Nanobody variants against a Cytophagales STAS/SEC14 domain-containing protein

The starting design was a 119-residue nanobody that sat against helices and loops of a STAS/SEC14 domain-containing protein from Cytophagales, using its framework as well as CDR2 and CDR3. All structures and binding effects here were computed, and none was measured experimentally.

Target sequence: MRQTRSELLYRDTTIAIEFNPADEWIYVNWKGYQNRESVMDGCEKILELMIEHACFRILNDNTNVEGQWSAASRWLAEDWFPRMHEHGLQLFAWVYSSSVLSRLSTDKAVRLADYPDYIKSFDNIEHAKDWLRSRV

Starting nanobody: QLQLVESGGGLVQPGGSLRLSCEASGFTIRDYSMGWYRQAPGKQRELVAFIKTDGLTRYADSVKGRFTISRDNAKNTVYLQMNSLRPEDTAIYYCAAVMRISGRLDLYWGKGTPVTVSS

Predicted structure:
Amino acid sequence: MRQTRSELLYRDTTIAIEFNPADEWIYVNWKGYQNRESVMDGCEKILELMIEHACFRILNDNTNVEGQWSAASRWLAEDWFPRMHEHGLQLFAWVYSSSVLSRLSTDKAVRLADYPDYIKSFDNIEHAKDWLRSRV
Amino acid sequence: QLQLVESGGGLVQPGGSLRLSCEASGFTIRDYSMGWYRQAPGKQRELVAFIKTDGLTRYADSVKGRFTISRDNAKNTVYLQMNSLRPEDTAIYYCAAVMRISGRLDLYWGKGTPVTVSS
């Protein structure tokens, strides 16, 4: 067995969520096409697992996200992120999709949330990991 | 009727200590993860300390080594021991229980107890 083995917490066709015990973050891997409903459903699951596992640092990986989901951007900014923060979210590292439409949806959400200090976007997952590690 | 009632807040000098208590009624804390949160003026509420049903604890980085969360299931009470208090710890402190509310996991909040750290 490997010493730093991640633990799968949840998986369906649009998202997989793991706990990284070595770095103490929740890793969220979104997969393929997303729309308003799948983003909202996945995000509610993230909130539940954050609380349930008492892990308030999140690596949100959109690398493999496809499609336009900007219909969810305002909900993320005005409902979900405020609830995540109030429930204890400390850091949210957001790795961009290679898809231009998905990238624009991410930027819209961050802009509508007024660029909160606890959210930072990255083009490279290793830079996102470095950021999370530097913030203890 | 479910209630969480915080007590033990007050005015304290920097470097001092306080012990907050959160007594639950209408449910048994043994079955719930519990937390202490705080809200400073002009800021959003933030996590301070969290204790799961199995006894695992988590702390905000700003309070690690200074604050300790604990529970006494027999007294249906959660505690926050706050040592080496600083002016930046000034806030209203809220107890919360993790519950399924309207079909989703959420926090059930207490009334809050104010803590002021000032000379």
């Amino acid at each position: 067995m490997r010493q730093t083995r991640s633990e799968l917490l949840y998986r369906d066709t649009t998202i997989a969520i793991e706990f990284n015990p070595a770095d103490e973050w929740i890793y969220v891997n979104w997969k393929g096409y997303q729309n308003r409903e799948s983003v909202m459903d996945g995000c509610e699951k993230i909130l539940e697992l954050m609380i349930e596992h008492a892990c308030f640092r999140i690596l949100n990986d959109n690398t493999n996200v496809e499609g336009q989901w900007s219909a969810a951007s305002r909900w993320l900014a005005e409902d979900w992120f405020p609830r995540m923060h109030e429930h204890g979210l400390q850091l949210f590292a957001w790795v961009y999709s290679s898809s231009v439409l998905s990238r624009l949806s991410t930027d819209k959400a961050v802009r509508l949330a007024d660029y909160p200090d606890y959210i930072k976007s990255f083009d490279n997952i290793e830079h996102a990991k470095d950021w999370l590690r530097s913030r203890v | 009727q479910l209630q969480l009632v915080e007590s033990g807040g007050g005015l304290v000098q920097p470097g001092g200590s306080l012990r907050l208590s959160c007594e639950a009624s209408g449910f048994t804390i043994r079955d719930y993860s519990m937390g202490w949160y705080r809200q400073a003026p002009g800021k959003q509420r933030e996590l301070v300390a969290f204790i799961k049903t199995d006894g695992l604890t988590r702390y905000a980085d700003s309070v690690k080594g200074r604050f300790t969360i604990s529970r006494d299931n027999a007294k249906n009470t959660v505690y926050l021991q706050m040592n080496s208090l600083r002016p930046e710890d000034t806030a209203i402190y809220y107890c919360a229980a993790v519950m399924r509310i309207s079909g989703r996991l959420d926090l059930y909040w207490g009334k809050g107890t104010p803590v002021t750290v000032s000379s």

Numbering runs sequentially along each chain and follows no antibody scheme. In the framework, Y37, Q44, R45 and W109 met the target's H85 to H87 stretch, while L47 lay against target F56 and G88. In CDR2, F50, K52 and R58 gathered around target A54. CDR3 reached target E48, I51 and H87.

1. The predicted outcome of D to F at position 31 with I to T at position 101 was essentially no change in binding. Neither position, in CDR1 and CDR3 respectively, held a lasting contact before or after, which probably explains why such different side chains were tolerated. The starting design remained the parent sequence.

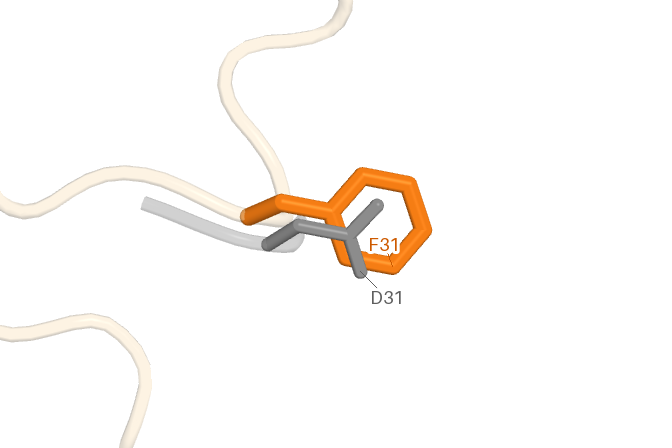
D to F at position 31, with the old side chain gray and the new one orange; target residues, blue in close-ups, are too distant to appear here. Here and below, any dashes link polar atoms that lie close in one sampled model; only those that persist from model to model count as bonds in the text.

2. With F to R at position 50, predicted binding went down. The CDR2 phenylalanine had rested against target A54 and F56. Arginine traded that for a hydrogen bond to the backbone of target I51, and binder Y37 and K52 also lost packing. Binder R104 gained a salt bridge to target D79, but the new contacts apparently could not replace a ring on a nonpolar patch. F50 stayed.

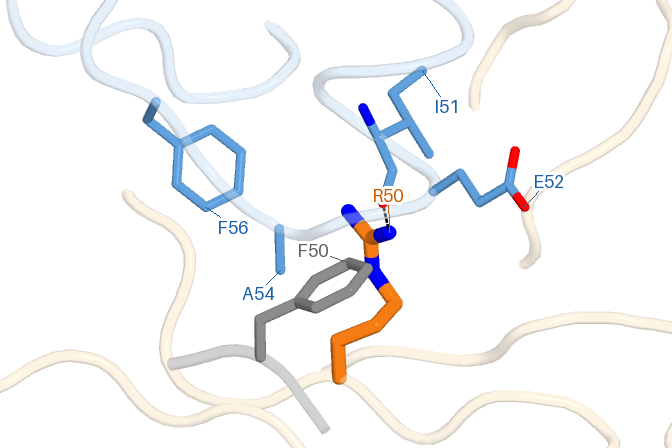
F to R at position 50, with target I51, E52, A54 and F56.

3. The variant with D to G at position 106 was predicted to perform on par with the parent sequence. The CDR3 aspartate had hydrogen-bonded to target H87, which glycine only grazed. That bond seemed dispensable in this background, and the mutation was not kept.

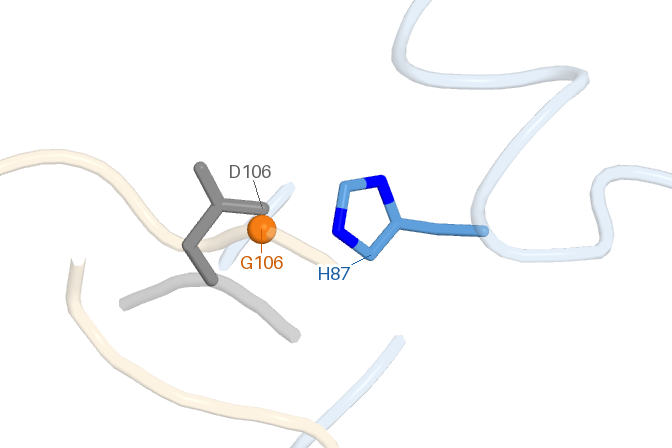
D to G at position 106, with target H87.

4. For K to Q at position 52, modelled binding stayed put. Lysine had donated a hydrogen bond to the backbone of target E52 and lain against target H53 and A54. Glutamine retained only the A54 contact, suggesting that the others added little on balance. The parent sequence kept lysine.

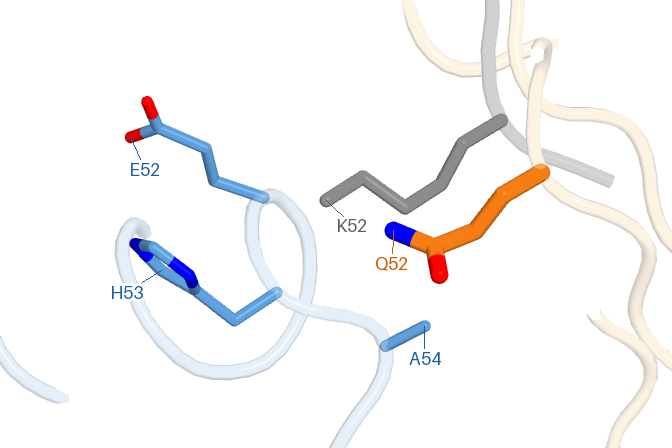
K to Q at position 52, with target E52, H53 and A54.

5. Swapped into the parent sequence, D to L at position 106 did not appreciably alter predicted binding. Leucine's side chain cannot hydrogen-bond, and it made only glancing contact with target H87. Like glycine, it was tolerated at this stage but not carried forward.

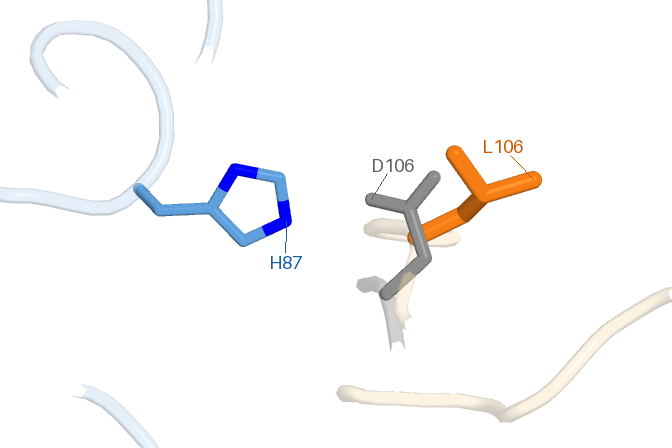
D to L at position 106, with target H87.

6. Compared with the parent sequence, F to H at position 50 was predicted to be weaker. Histidine still touched target A54 and hydrogen-bonded to the backbone of target E52, but it lost target F56. The nanobody shifted, bringing its D61 and K64 near target E24, one repelling and one pairing, while its Y37, K52 and L105 lost packing. Both polar replacements had now given up target F56, pointing to a preference for a hydrophobic ring. F50 was retained.

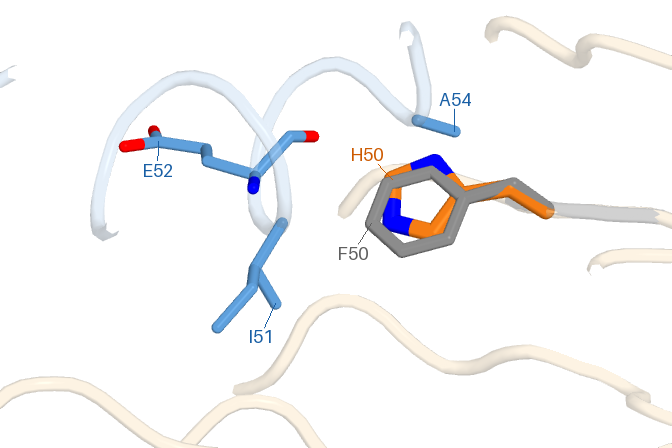
F to H at position 50, with the old binder superposed on the new pose, beside target I51, E52 and A54.

7. The computed result of R to A at position 58 with Y to R at position 59 was no real change in binding. R58 had formed a salt bridge with target E24, and had both packed against target A54 and hydrogen-bonded to its backbone. Alanine simply leaned on target F56, while position 59 lost a marginal contact with target Q90. The contacts do not explain why so much could be given up. Neither mutation was kept.

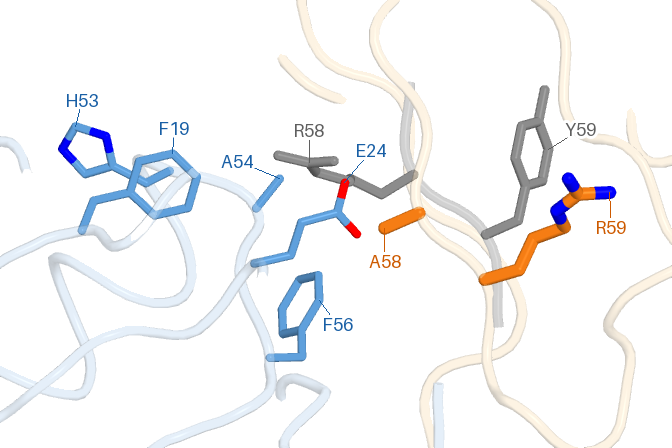
R to A at position 58 and Y to R at position 59, with target F19, E24, H53, A54 and F56.

8. With R to Y at position 104, predicted binding went up. The CDR3 arginine had sat near target R83, whereas tyrosine made no persistent contact, so relief of charge repulsion is a plausible reason. Elsewhere, binder Q44 gained packing and a backbone hydrogen bond at target P82, and binder L105 lost its contact with target I51. This variant became the parent sequence.

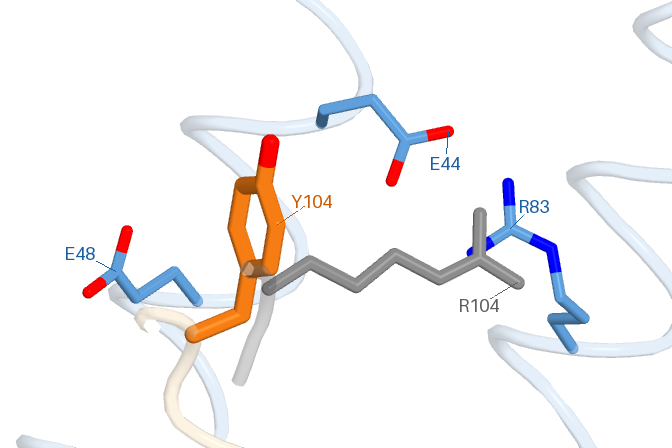
R to Y at position 104, with target E44, E48 and R83.

9. The variant with L to I at position 105 performed about as well as the parent sequence in the predictions. Isoleucine kept leucine's contacts with target E48 and E52 and added target I51, which binder L107 now also reached. However, binder R100 lost its salt bridge to target E48, and binder W109 came away from target E86. Gains and losses may have cancelled, and leucine stayed.

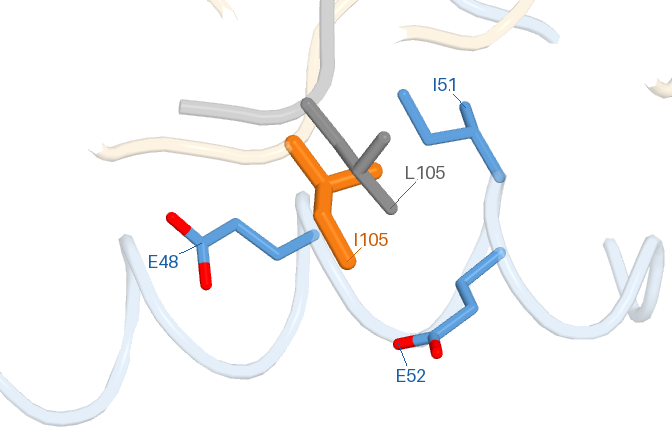
L to I at position 105, with target E48, I51 and E52.

10. For Y to H at position 32 together with Y to R at position 104, predicted binding rose. The restored arginine was still near target R83, but it now lay along target E44 and E48 and formed a salt bridge with E44, which could offset the repulsion. Position 32 had no stable contact with either side chain. Yet H32 was now the only difference from the starting design, so it may have helped indirectly, perhaps by changing how CDR3 sat. Both mutations were carried forward.

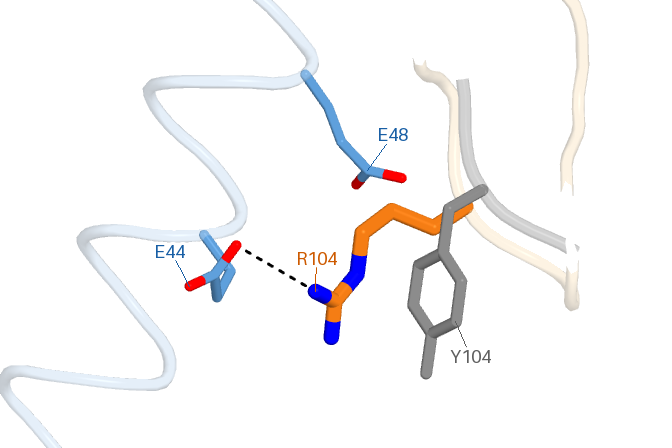
Y to R at position 104, with target E44 and E48.

11. Introduced together, R to H at position 58 and R to N at position 100 impaired predicted binding. Histidine preserved the contacts with target A54 and F56 but not the salt bridge to target E24, and asparagine lost the bridge to target E48. Each bridge had disappeared without clear cost before, in rounds 7 and 9. Losing both may have been too much, although neither mutation can be blamed individually. Both arginines stayed.

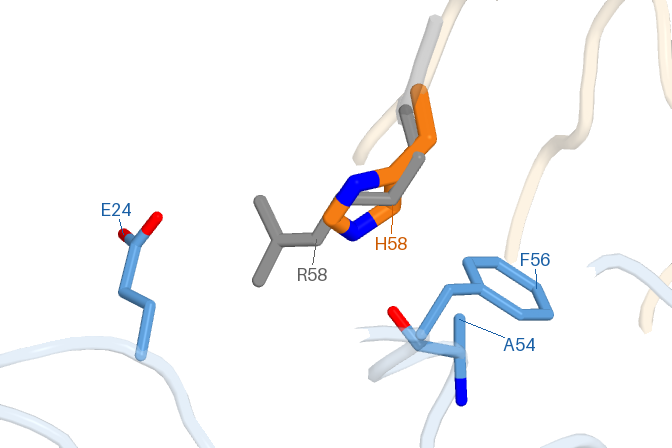
R to H at position 58, with target E24, A54 and F56.

12. Set against the parent sequence, S to N at position 33 gave stronger predicted binding. Serine had made no lasting contact, whereas asparagine hydrogen-bonded to the backbone of target I51 and E52. Its longer side chain probably brought an amide donor within reach of carbonyls near the end of that helix. Binder F50 also gained packing on target I51, as did binder Q44 on target E86. This became the parent sequence.

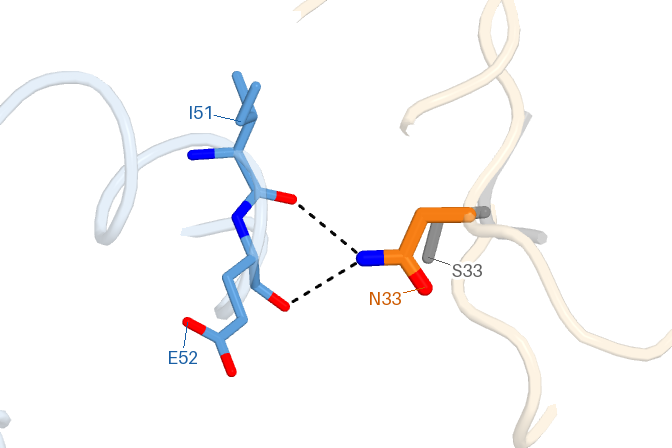
S to N at position 33, with target I51 and E52.

13. The outcome of D to L at position 106 in this parent sequence was a loss of predicted binding. The hydrogen bond to target H87 disappeared, and leucine merely brushed target I51. Binder R100, R104 and L105 each lost an interaction with target E48 as well. The same mutation had been neutral in round 5, so aspartate may have come to support the CDR3 arrangement present with H32 and N33. D106 was retained.

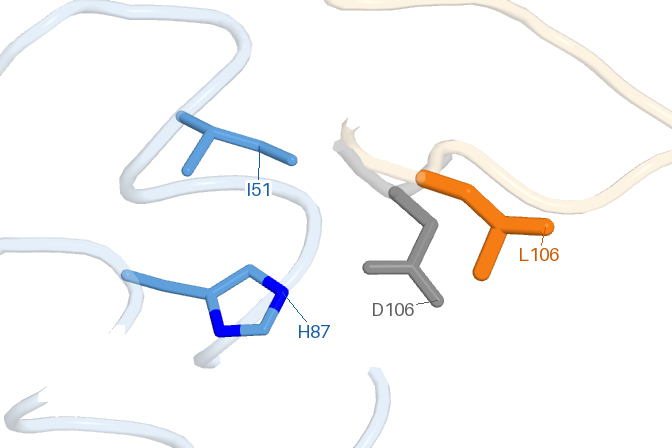
D to L at position 106, with target I51 and H87.

14. With L to I at position 56 and L to S at position 107, predicted binding fell sharply. Position 56 lost only a faint contact with target A54. At 107, serine replaced leucine's packing against target H87 with hydrogen bonds. Binder Q44 lost its hydrogen bond to target P82 and its packing on target E86, binder R58 lost its bridge to target E24, and binder R104 again approached target R83. Losing nonpolar cover over target H87 is a reasonable suspect, but the mutations were not tested separately. Both were dropped.

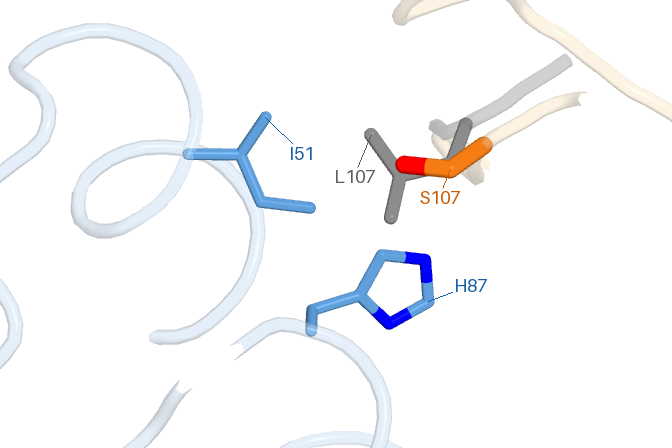
L to S at position 107, with target I51 and H87.

15. The variant with N to D at position 33 was predicted to perform far worse than the parent sequence. The hydrogen bonds to the backbone of target I51 and E52 vanished, leaving only slight contact with E52. Aspartate has nearly the shape of asparagine but cannot donate to carbonyls when charged, and it was probably unwelcome beside a glutamate. Binder K52 regained a hydrogen bond to the backbone of target E52, but binder Q44, F50 and K52 all lost packing. N33 stayed.

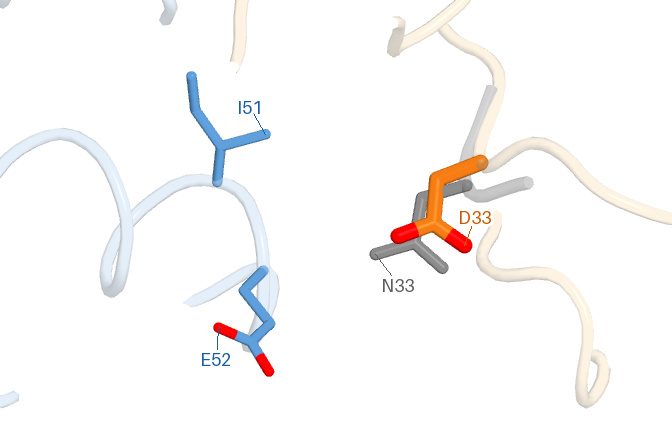
N to D at position 33, with target I51 and E52.

16. For T to S at position 28, computed binding held about level. Neither side chain at this CDR1 position engaged the target consistently, so removing a methyl group presumably mattered little. The parent sequence was unchanged.

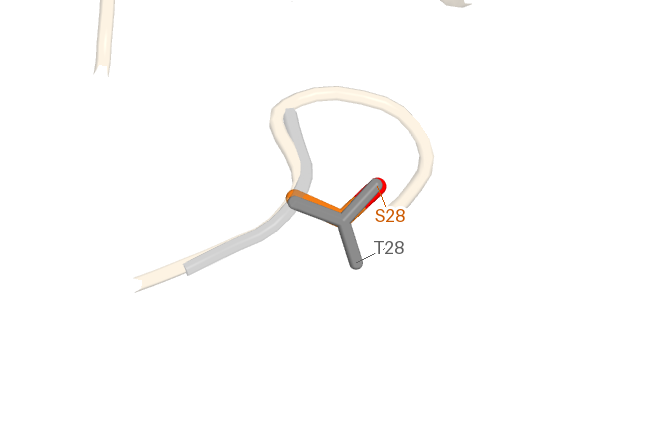
T to S at position 28, with no target residue near enough to be drawn.

The best design overall came from round 12. It differed from the start only by Y to H at position 32 and S to N at position 33, yet its predicted binding was far better, and its interface was modelled with confidence.

Final nanobody: QLQLVESGGGLVQPGGSLRLSCEASGFTIRDHNMGWYRQAPGKQRELVAFIKTDGLTRYADSVKGRFTISRDNAKNTVYLQMNSLRPEDTAIYYCAAVMRISGRLDLYWGKGTPVTVSS

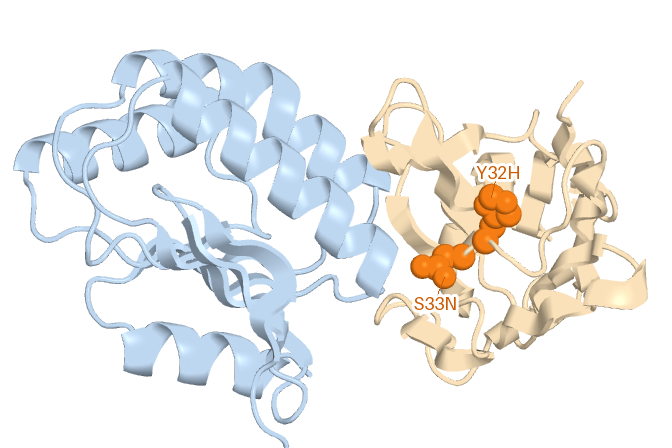
The whole final complex, with the target pale blue, the binder pale orange and the side chains that differ from the start as orange spheres.

For this target, the predictions favored a neutral hydrogen-bond donor, asparagine, at binder position 33, facing the backbone of target I51 and E52. They also favored phenylalanine at 50, over target I51, A54 and F56, and histidine at 32, whose role appeared indirect. In CDR3, the preferred arrangement paired R100 and R104 with target E48 and E44, respectively, and placed D106 and a nonpolar L107 at target H87. Framework Y37, Q44, R45, L47 and W109 completed the interface, although none was varied.

The predictions argued against aspartate at binder position 33, arginine or histidine at 50, and leucine at 106 once H32 and N33 were present. They also disfavored removing the arginines at 58 and 100 together, combining I56 with S107 and, more tentatively, leaving a positive charge near target R83 without a compensating acidic partner.